The binder covers a surface of the ribosomal protein S18 acetylase RimI-like enzyme from Granulicella that takes in a short helical region, the edge and face of a β-sheet, and the neighbouring loops. Aromatic and other nonpolar side chains lie among polar and acidic ones. All structures and binding effects described here are computed, and none is measured.

Target sequence: MIDCVLRGYLKGDLEAMFRLDEVCFASQFRFTREMMRHSAEASVARVVVAEKDKELVGFCIAHVEQENMGYVVTLDVDPSYRRNGVARLLMKCLEAECRDAGCLSMWLHAYTENSAAIRFYERMGYRFLHIDEDFYGEGSDARVYIRALNPA

Starting binder: SYLEKLEKLLFEYFDEFHEPKPSLEILKKIIEEMKKVVEKLNPEEKKVQEKLVKELEDLFEKYAKDPDDSVVIFQINSLLQKIRMHIAKFENAN

Structure prediction before any mutation:
Amino acid sequence: MIDCVLRGYLKGDLEAMFRLDEVCFASQFRFTREMMRHSAEASVARVVVAEKDKELVGFCIAHVEQENMGYVVTLDVDPSYRRNGVARLLMKCLEAECRDAGCLSMWLHAYTENSAAIRFYERMGYRFLHIDEDFYGEGSDARVYIRALNPA
Amino acid sequence: SYLEKLEKLLFEYFDEFHEPKPSLEILKKIIEEMKKVVEKLNPEEKKVQEKLVKELEDLFEKYAKDPDDSVVIFQINSLLQKIRMHIAKFENAN
């Protein structure tokens, strides 16, 4: 069992978040620094950071959208920590924050060839809706997933 | 860069939402700006983005006629997330 602390976003986290995104994703899937900053600092953003030994080891961002929906912008976990339950803790906290903000459901995109992410979201109770063709660029499709949030 | 205005409109669209419904005004501006961006892309990328513009225009018209259609709203937001991802790819290619 990993011993990490979950906390909210701090502006000082931005560089570490950008660097982790570079480690987690190939260049065609990455956010620019500006897109990362805007995503984390938007008024509708909910951000959860996982920290171990004063080091950022994971984070996730959601945006509260219209129709009481929470969109999972990204979920990043340091490859060295992936089988330690960090992603599950991040998502549970993110879902709770979105529920508290009035969201009735969460939805997201996952790259069709990222089988680990697909298995993770399905184990978390996300349900497949459809394929969004070319979501990550020509030939790079996404699966669209949704999960109803239970009332608090 | 030639993407800056479009990026700002997308940020405005998503950041503005403490409102229950998408803004028709911002969506229209996004469509108009996408058309300008499309003309600056290489032919292969232009073809792809022209298709997305047509999809967004169709969804915009459906939404304008029935603003309570939650399926159309979801489709708009899904398409805008795709456009955001494509813009990030164009930025990284520079």

The binder meets the target mainly through its first and fourth helices. Each trial makes one replacement in the reference, the best design up to that point, which is initially the starting binder.

## Trial 1: F11L

F11L, in the first helix, is predicted to be harmless. Leucine rests against target H38 as phenylalanine does, and binder R84 gains a contact with target M35. An aromatic ring seems unnecessary here, but with no advantage to leucine, the reference keeps F11.

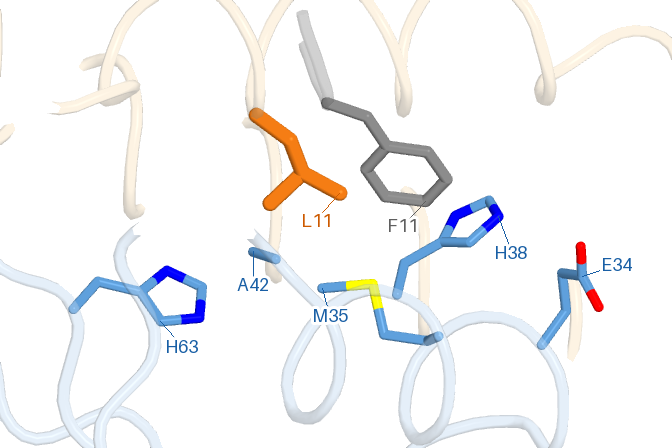
F11L beside target E34, M35, H38, A42 and H63, with the old side chain in gray, the new one in orange and target residues in blue. In every panel, a dashed line is a polar contact in that particular model; only those that persist from model to model count as bonds in the text.

## Trial 2: M85I

M85I leaves predicted binding about the same and is not adopted. From the fourth helix, methionine reaches an aromatic cluster of target F29, F135 and Y136. The shorter, branched isoleucine loses F29 but keeps the other two, which apparently suffices.

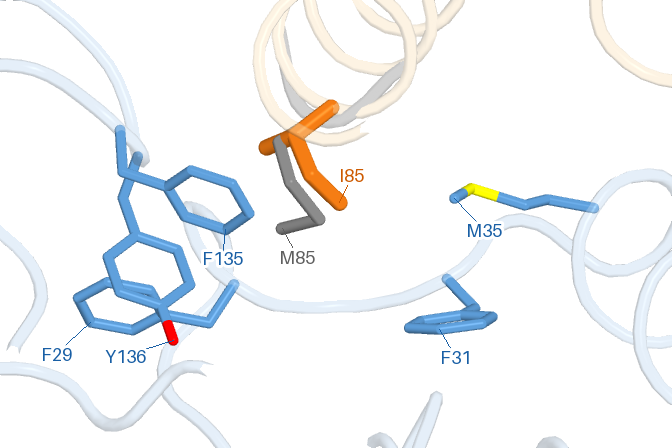
M85I with target F29, F31, M35, F135 and Y136.

## Trial 3: N92I

N92I, near the end of the fourth helix, has no clear predicted effect, so N92 stays. Asparagine only grazes target S27, R30 and T32, and isoleucine grazes S27 alone. The nonpolar side chain probably finds too little surface to bury.

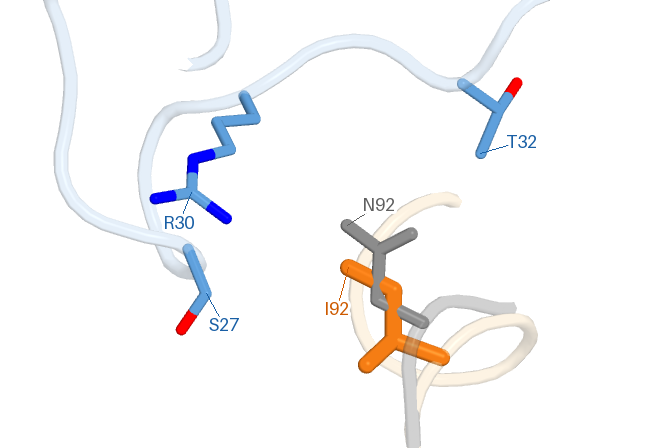
N92I with target S27, R30 and T32.

## Trial 4: F14Y

Predicted binding is essentially unchanged by F14Y in the first helix, and the reference stands. Phenylalanine lies at the fringe of target V44 and E65, while tyrosine only brushes V44 and finds no target partner for its hydroxyl. Elsewhere, binder S70 settles against target E67, binder F74 leaves target L129, and binder Q81 loses its hydrogen bond to target E65.

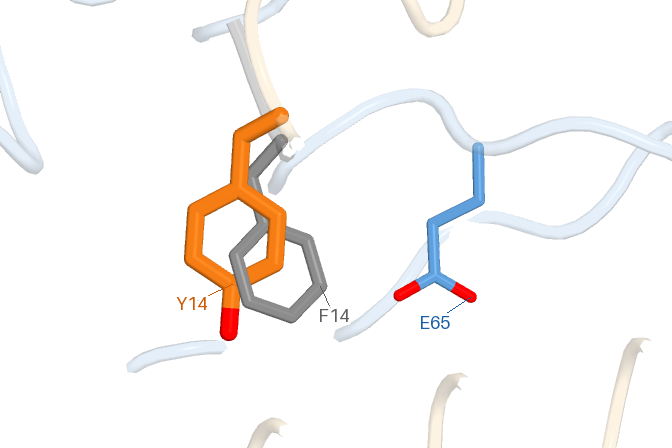
F14Y with target E65.

## Trial 5: F11H

F11H is predicted to be neutral and is not kept. The side chain trades contact with target H38 for contact with A42. Since phenylalanine, leucine and the more polar histidine fare alike, this position appears tolerant.

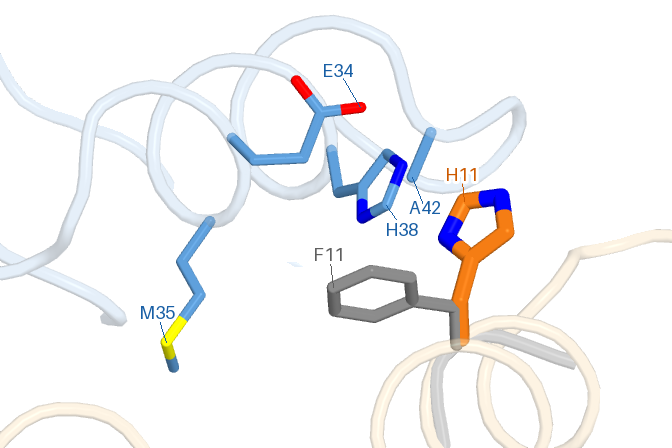
F11H with target E34, M35, H38 and A42.

## Trial 6: Q81R

Q81R, in the fourth helix, gives a predicted gain and becomes the reference. Glutamine hydrogen-bonds to target E65 and lies against Y71 and F135. Arginine keeps those aromatic contacts, forms a salt bridge with E65 and adds a hydrogen bond to target H63. A long side chain with a positive tip plausibly suits this site, where an acid sits beside aromatic rings. Binder V48 also meets target E138, and binder H86 gains a hydrogen bond to the backbone of target G137.

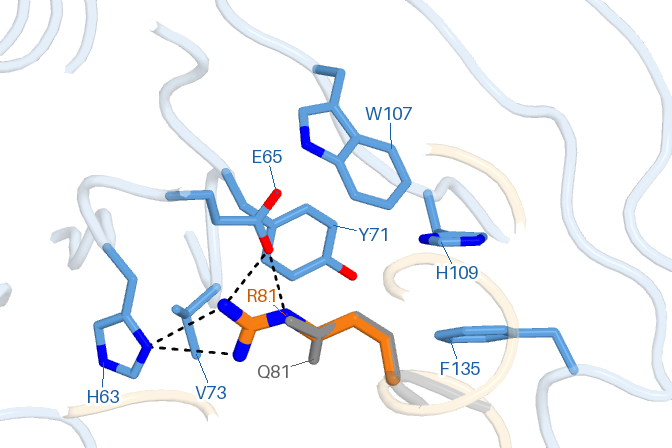
Q81R with target H63, E65, Y71, W107 and F135.

## Trial 7: H86N

With H86N, the design is predicted to bind worse, so histidine is retained. From the fourth helix, H86 hydrogen-bonds to the backbone of target D134 and G137 and lies against G137. Asparagine bonds to the backbone of F135 instead. The smaller amide probably cannot both bridge and cover this loop as the ring does.

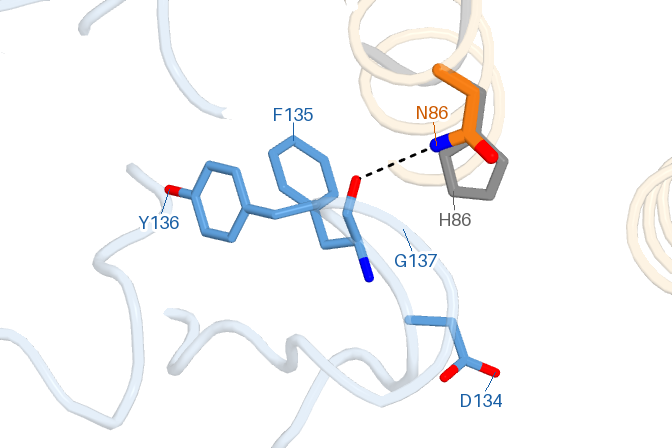
H86N with target D134, F135, Y136 and G137.

## Trial 8: S78Y

S78Y causes a large predicted loss and is rejected. In the reference, this fourth-helix serine sits against target W107 and hydrogen-bonds to H109 and D132. The tyrosine variant cannot be placed reliably on the target, so its contacts are unknown. A likely explanation is that a bulky ring does not fit where a small hydroxyl approaches the sheet so closely.

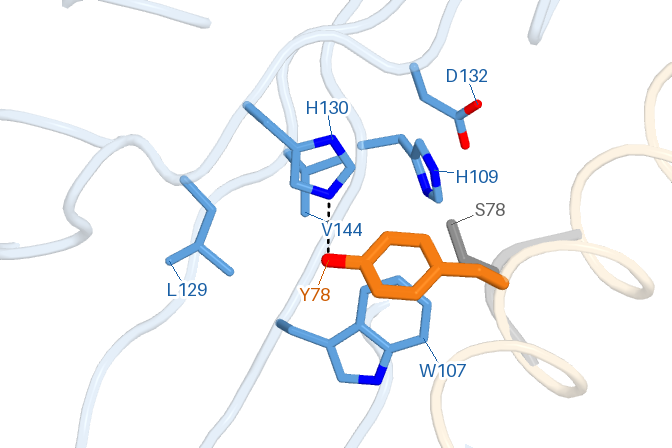
S78Y with target W107, H109, H130, D132 and V144.

## Trial 9: K82R

K82R is predicted to be harmful, and the reference keeps its fourth-helix lysine. K82 forms a salt bridge with target D132, hydrogen-bonds to the backbone of E133 and lies along D134 and F135. Arginine holds on to E133 and F135 but loses the salt bridge and the D134 contact. Binder H86 also parts from target G137, and binder V48 from target E138. Positive charge alone is apparently insufficient, and the broader guanidinium group may unsettle the fit along this loop.

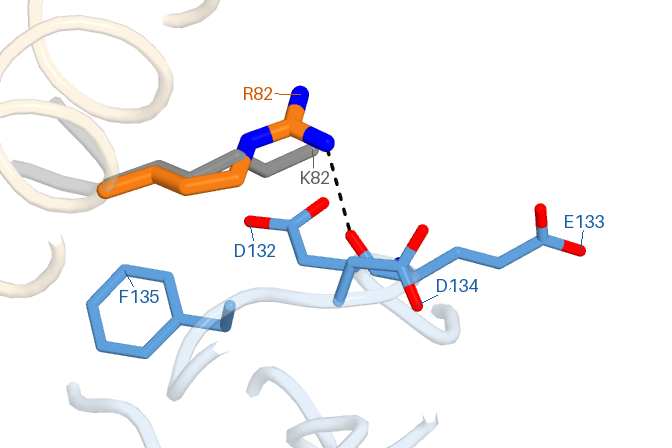
K82R with target D132, E133, D134 and F135.

## Trial 10: N77L

A large predicted loss follows N77L in the fourth helix, and it is discarded. Asparagine rests against target E65 and hydrogen-bonds to Q66. Leucine, similar in size but nonpolar, cannot make that bond and only skims E65 and W107. Binder D15 also loses hydrogen bonds to target S43. The polar edge of the sheet seems to need a hydrogen-bonding partner here.

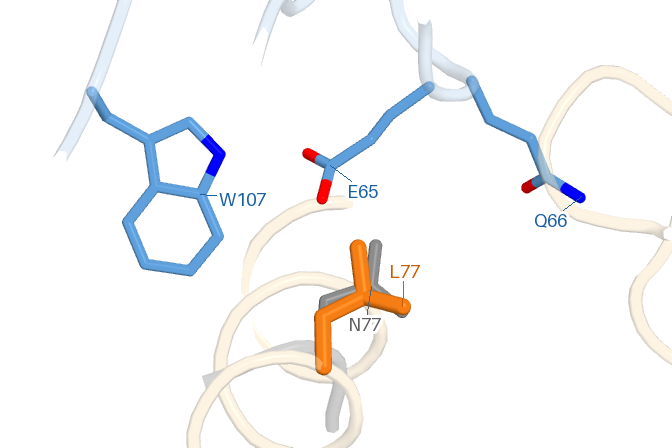
N77L with target E65, Q66 and W107.

## Trial 11: K82Y

The K82Y variant is predicted to bind far worse and is not carried forward. No dependable model of its complex emerges. Tyrosine cannot reproduce lysine's salt bridge with target D132, and its rigid ring may crowd the loop. Together with K82R, this suggests that both the charge and the slender shape of lysine matter.

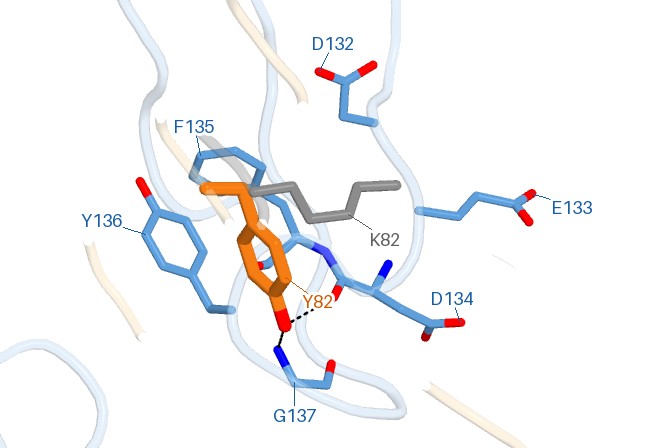
K82Y with the target loop from D132 to G137.

## Trial 12: D15W

D15W, in the first helix, is predicted to be very harmful, so aspartate stays. D15 touches target A42 and hydrogen-bonds to S43. Tryptophan keeps only the bond from its own backbone to S43, but spreads over target H38, A42, V44 and H63 and hydrogen-bonds to H63.

Binder Y13 and P20 gain backbone hydrogen bonds to target Q66 and E67, respectively. However, binder N77 loses its bond to target Q66, and binder R81 its bond to target H63. The large ring may shift the binder, adding contact at the expense of better-placed interactions on the fourth helix.

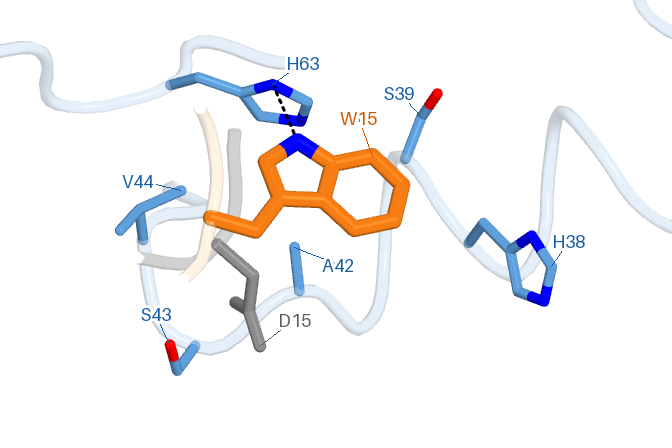
D15W with target H38, S39, A42, S43, V44 and H63.

## Trial 13: R81K

R81K is predicted to be harmless but brings no gain, so arginine remains. Lysine preserves the salt bridge with target E65 and the contacts with Y71 and F135, and it also reaches W107. The hydrogen bond to target H63 disappears, as do those from binder D15 and R84 to target S43 and S39, respectively. This suggests that the advantage over glutamine comes mainly from the charge pairing with E65.

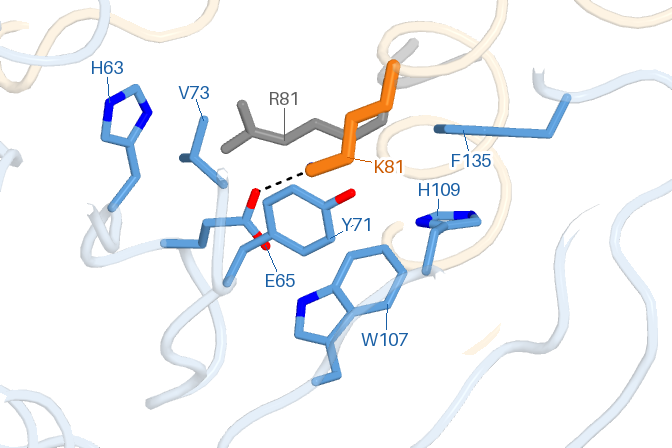
R81K with target H63, E65, Y71, W107 and F135.

## Trial 14: E7M

E7M makes little predicted difference and is set aside. This first-helix glutamate scarcely reaches target M35, whereas methionine lies against it. The two nonpolar side chains are compatible, but their contact may be too peripheral to matter.

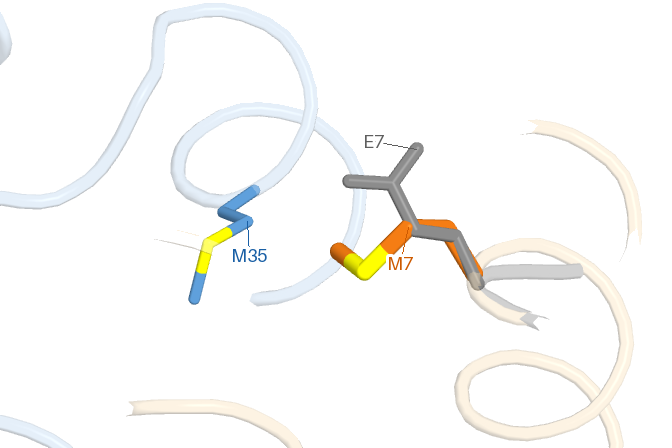
E7M with target M35.

## Trial 15: K21Y

Neither a gain nor a loss is predicted for K21Y, and the reference is unchanged. Lysine, in the loop after the first helix, forms a salt bridge with target E67, while tyrosine merely brushes Q66. The bridge appears dispensable, perhaps because water competes for charges at the rim of the interface.

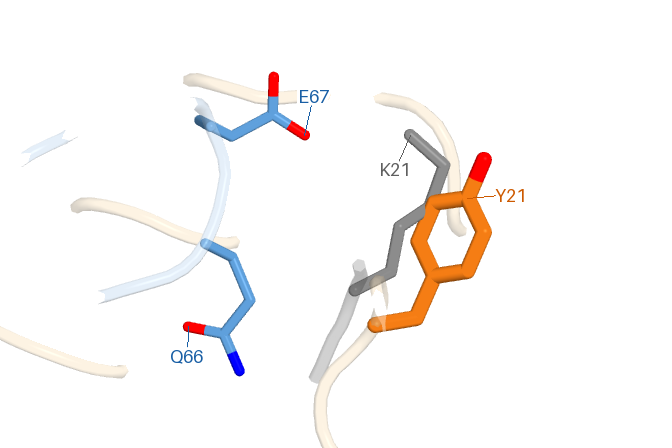
K21Y with target Q66 and E67.

## Trial 16: E91V

The E91V variant is predicted to bind about as well as the reference and does not displace it. Near the end of the fourth helix, valine turns glutamate's glancing contact with target T32 into a closer one. As at binder position 7, a small nonpolar contact at the margin seems to add little.

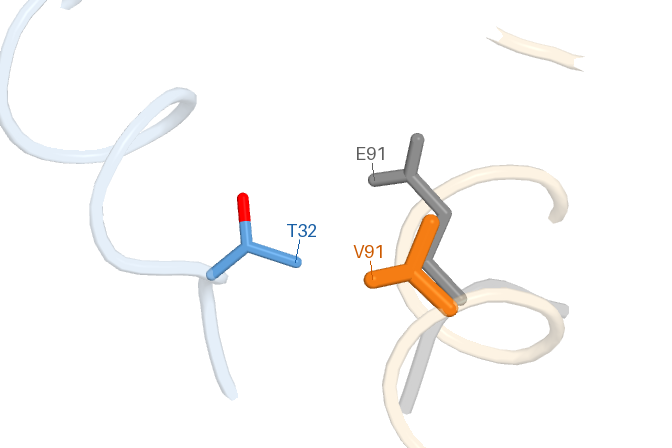
E91V with target T32.

## Trial 17: F14H

F14H is predicted to be helpful and joins Q81R in the reference. Phenylalanine lies at the fringe of target V44 and H63, and histidine is similarly loose against H38 and V44, so its own contacts do not explain the gain. Around it, target H38 acquires hydrogen bonds from binder D15, R84 and the backbone of F11, while D15 gives up bonds to target S43. The smaller polar ring may allow this network to form in a way that phenylalanine and tyrosine do not.

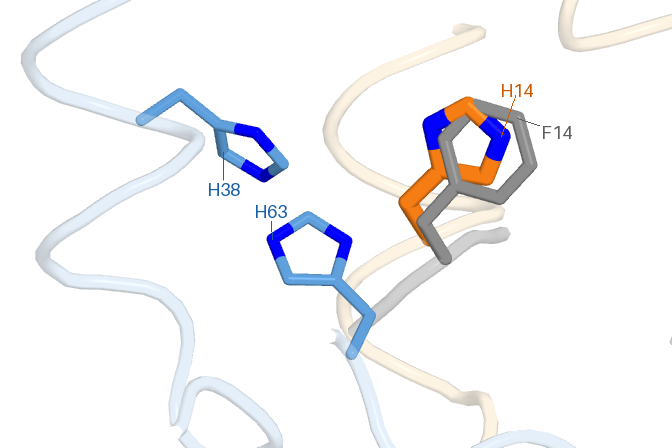
F14H with target H38 and H63.

## Trial 18: E19R

E19R, in the loop after the first helix, yields a predicted gain and is carried forward. Glutamate only skims target Q66, and arginine has no persistent target contact, so no direct interaction accounts for the result. Binder H14 now lies against target H38 and hydrogen-bonds to H63, and binder E7 bonds to target T32. The backbone bond from binder F11 to target H38 is lost, along with contacts made by binder P22 and V48. Reversing the charge near the acidic target residues E65 and E67 may help, but this is uncertain.

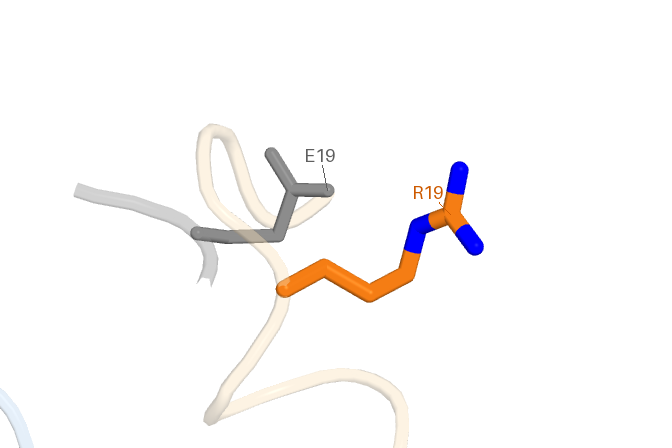
Close-up of E19R, with no target residue near enough to be drawn.

## Final design

The best design overall is F14H/E19R/Q81R. It is predicted to bind far better than the starting binder, and its interface is modelled with confidence.

Final binder: SYLEKLEKLLFEYHDEFHRPKPSLEILKKIIEEMKKVVEKLNPEEKKVQEKLVKELEDLFEKYAKDPDDSVVIFQINSLLRKIRMHIAKFENAN

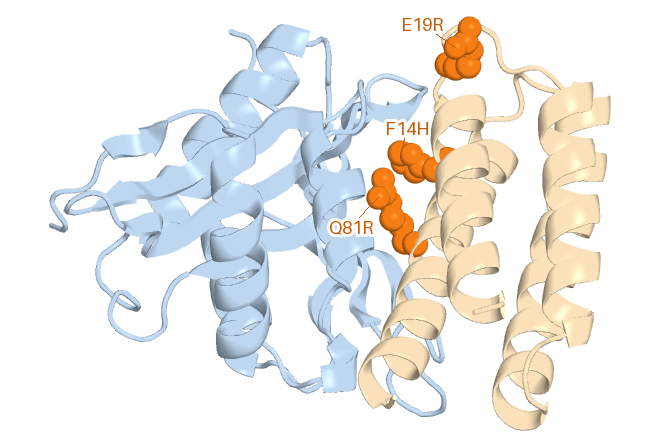
The final complex, with the target in pale blue, the binder in pale orange and the side chains that differ from the start as orange spheres.

## What the target favors

The predictions favor a closely fitted, largely polar face on the binder's fourth helix. This means asparagine at 77 for target Q66, a small serine at 78 for W107, H109 and D132, and arginine or lysine at 81 for E65. Lysine is preferred at 82 for target D132, and histidine at 86 for the loop backbone around D134 and G137. Methionine or isoleucine at 85 can cover target F135 and Y136.

In and just after the first helix, the predictions favor histidine at 14 and aspartate at 15 near target H38, with arginine at 19 apparently acting indirectly. Binder positions 7, 11, 21, 91 and 92 tolerate the replacements tried, and added nonpolar character there brings no predicted gain. The changes to avoid are bulky aromatic rings at 15, 78 or 82, leucine at 77, and even the seemingly mild K82R and H86N.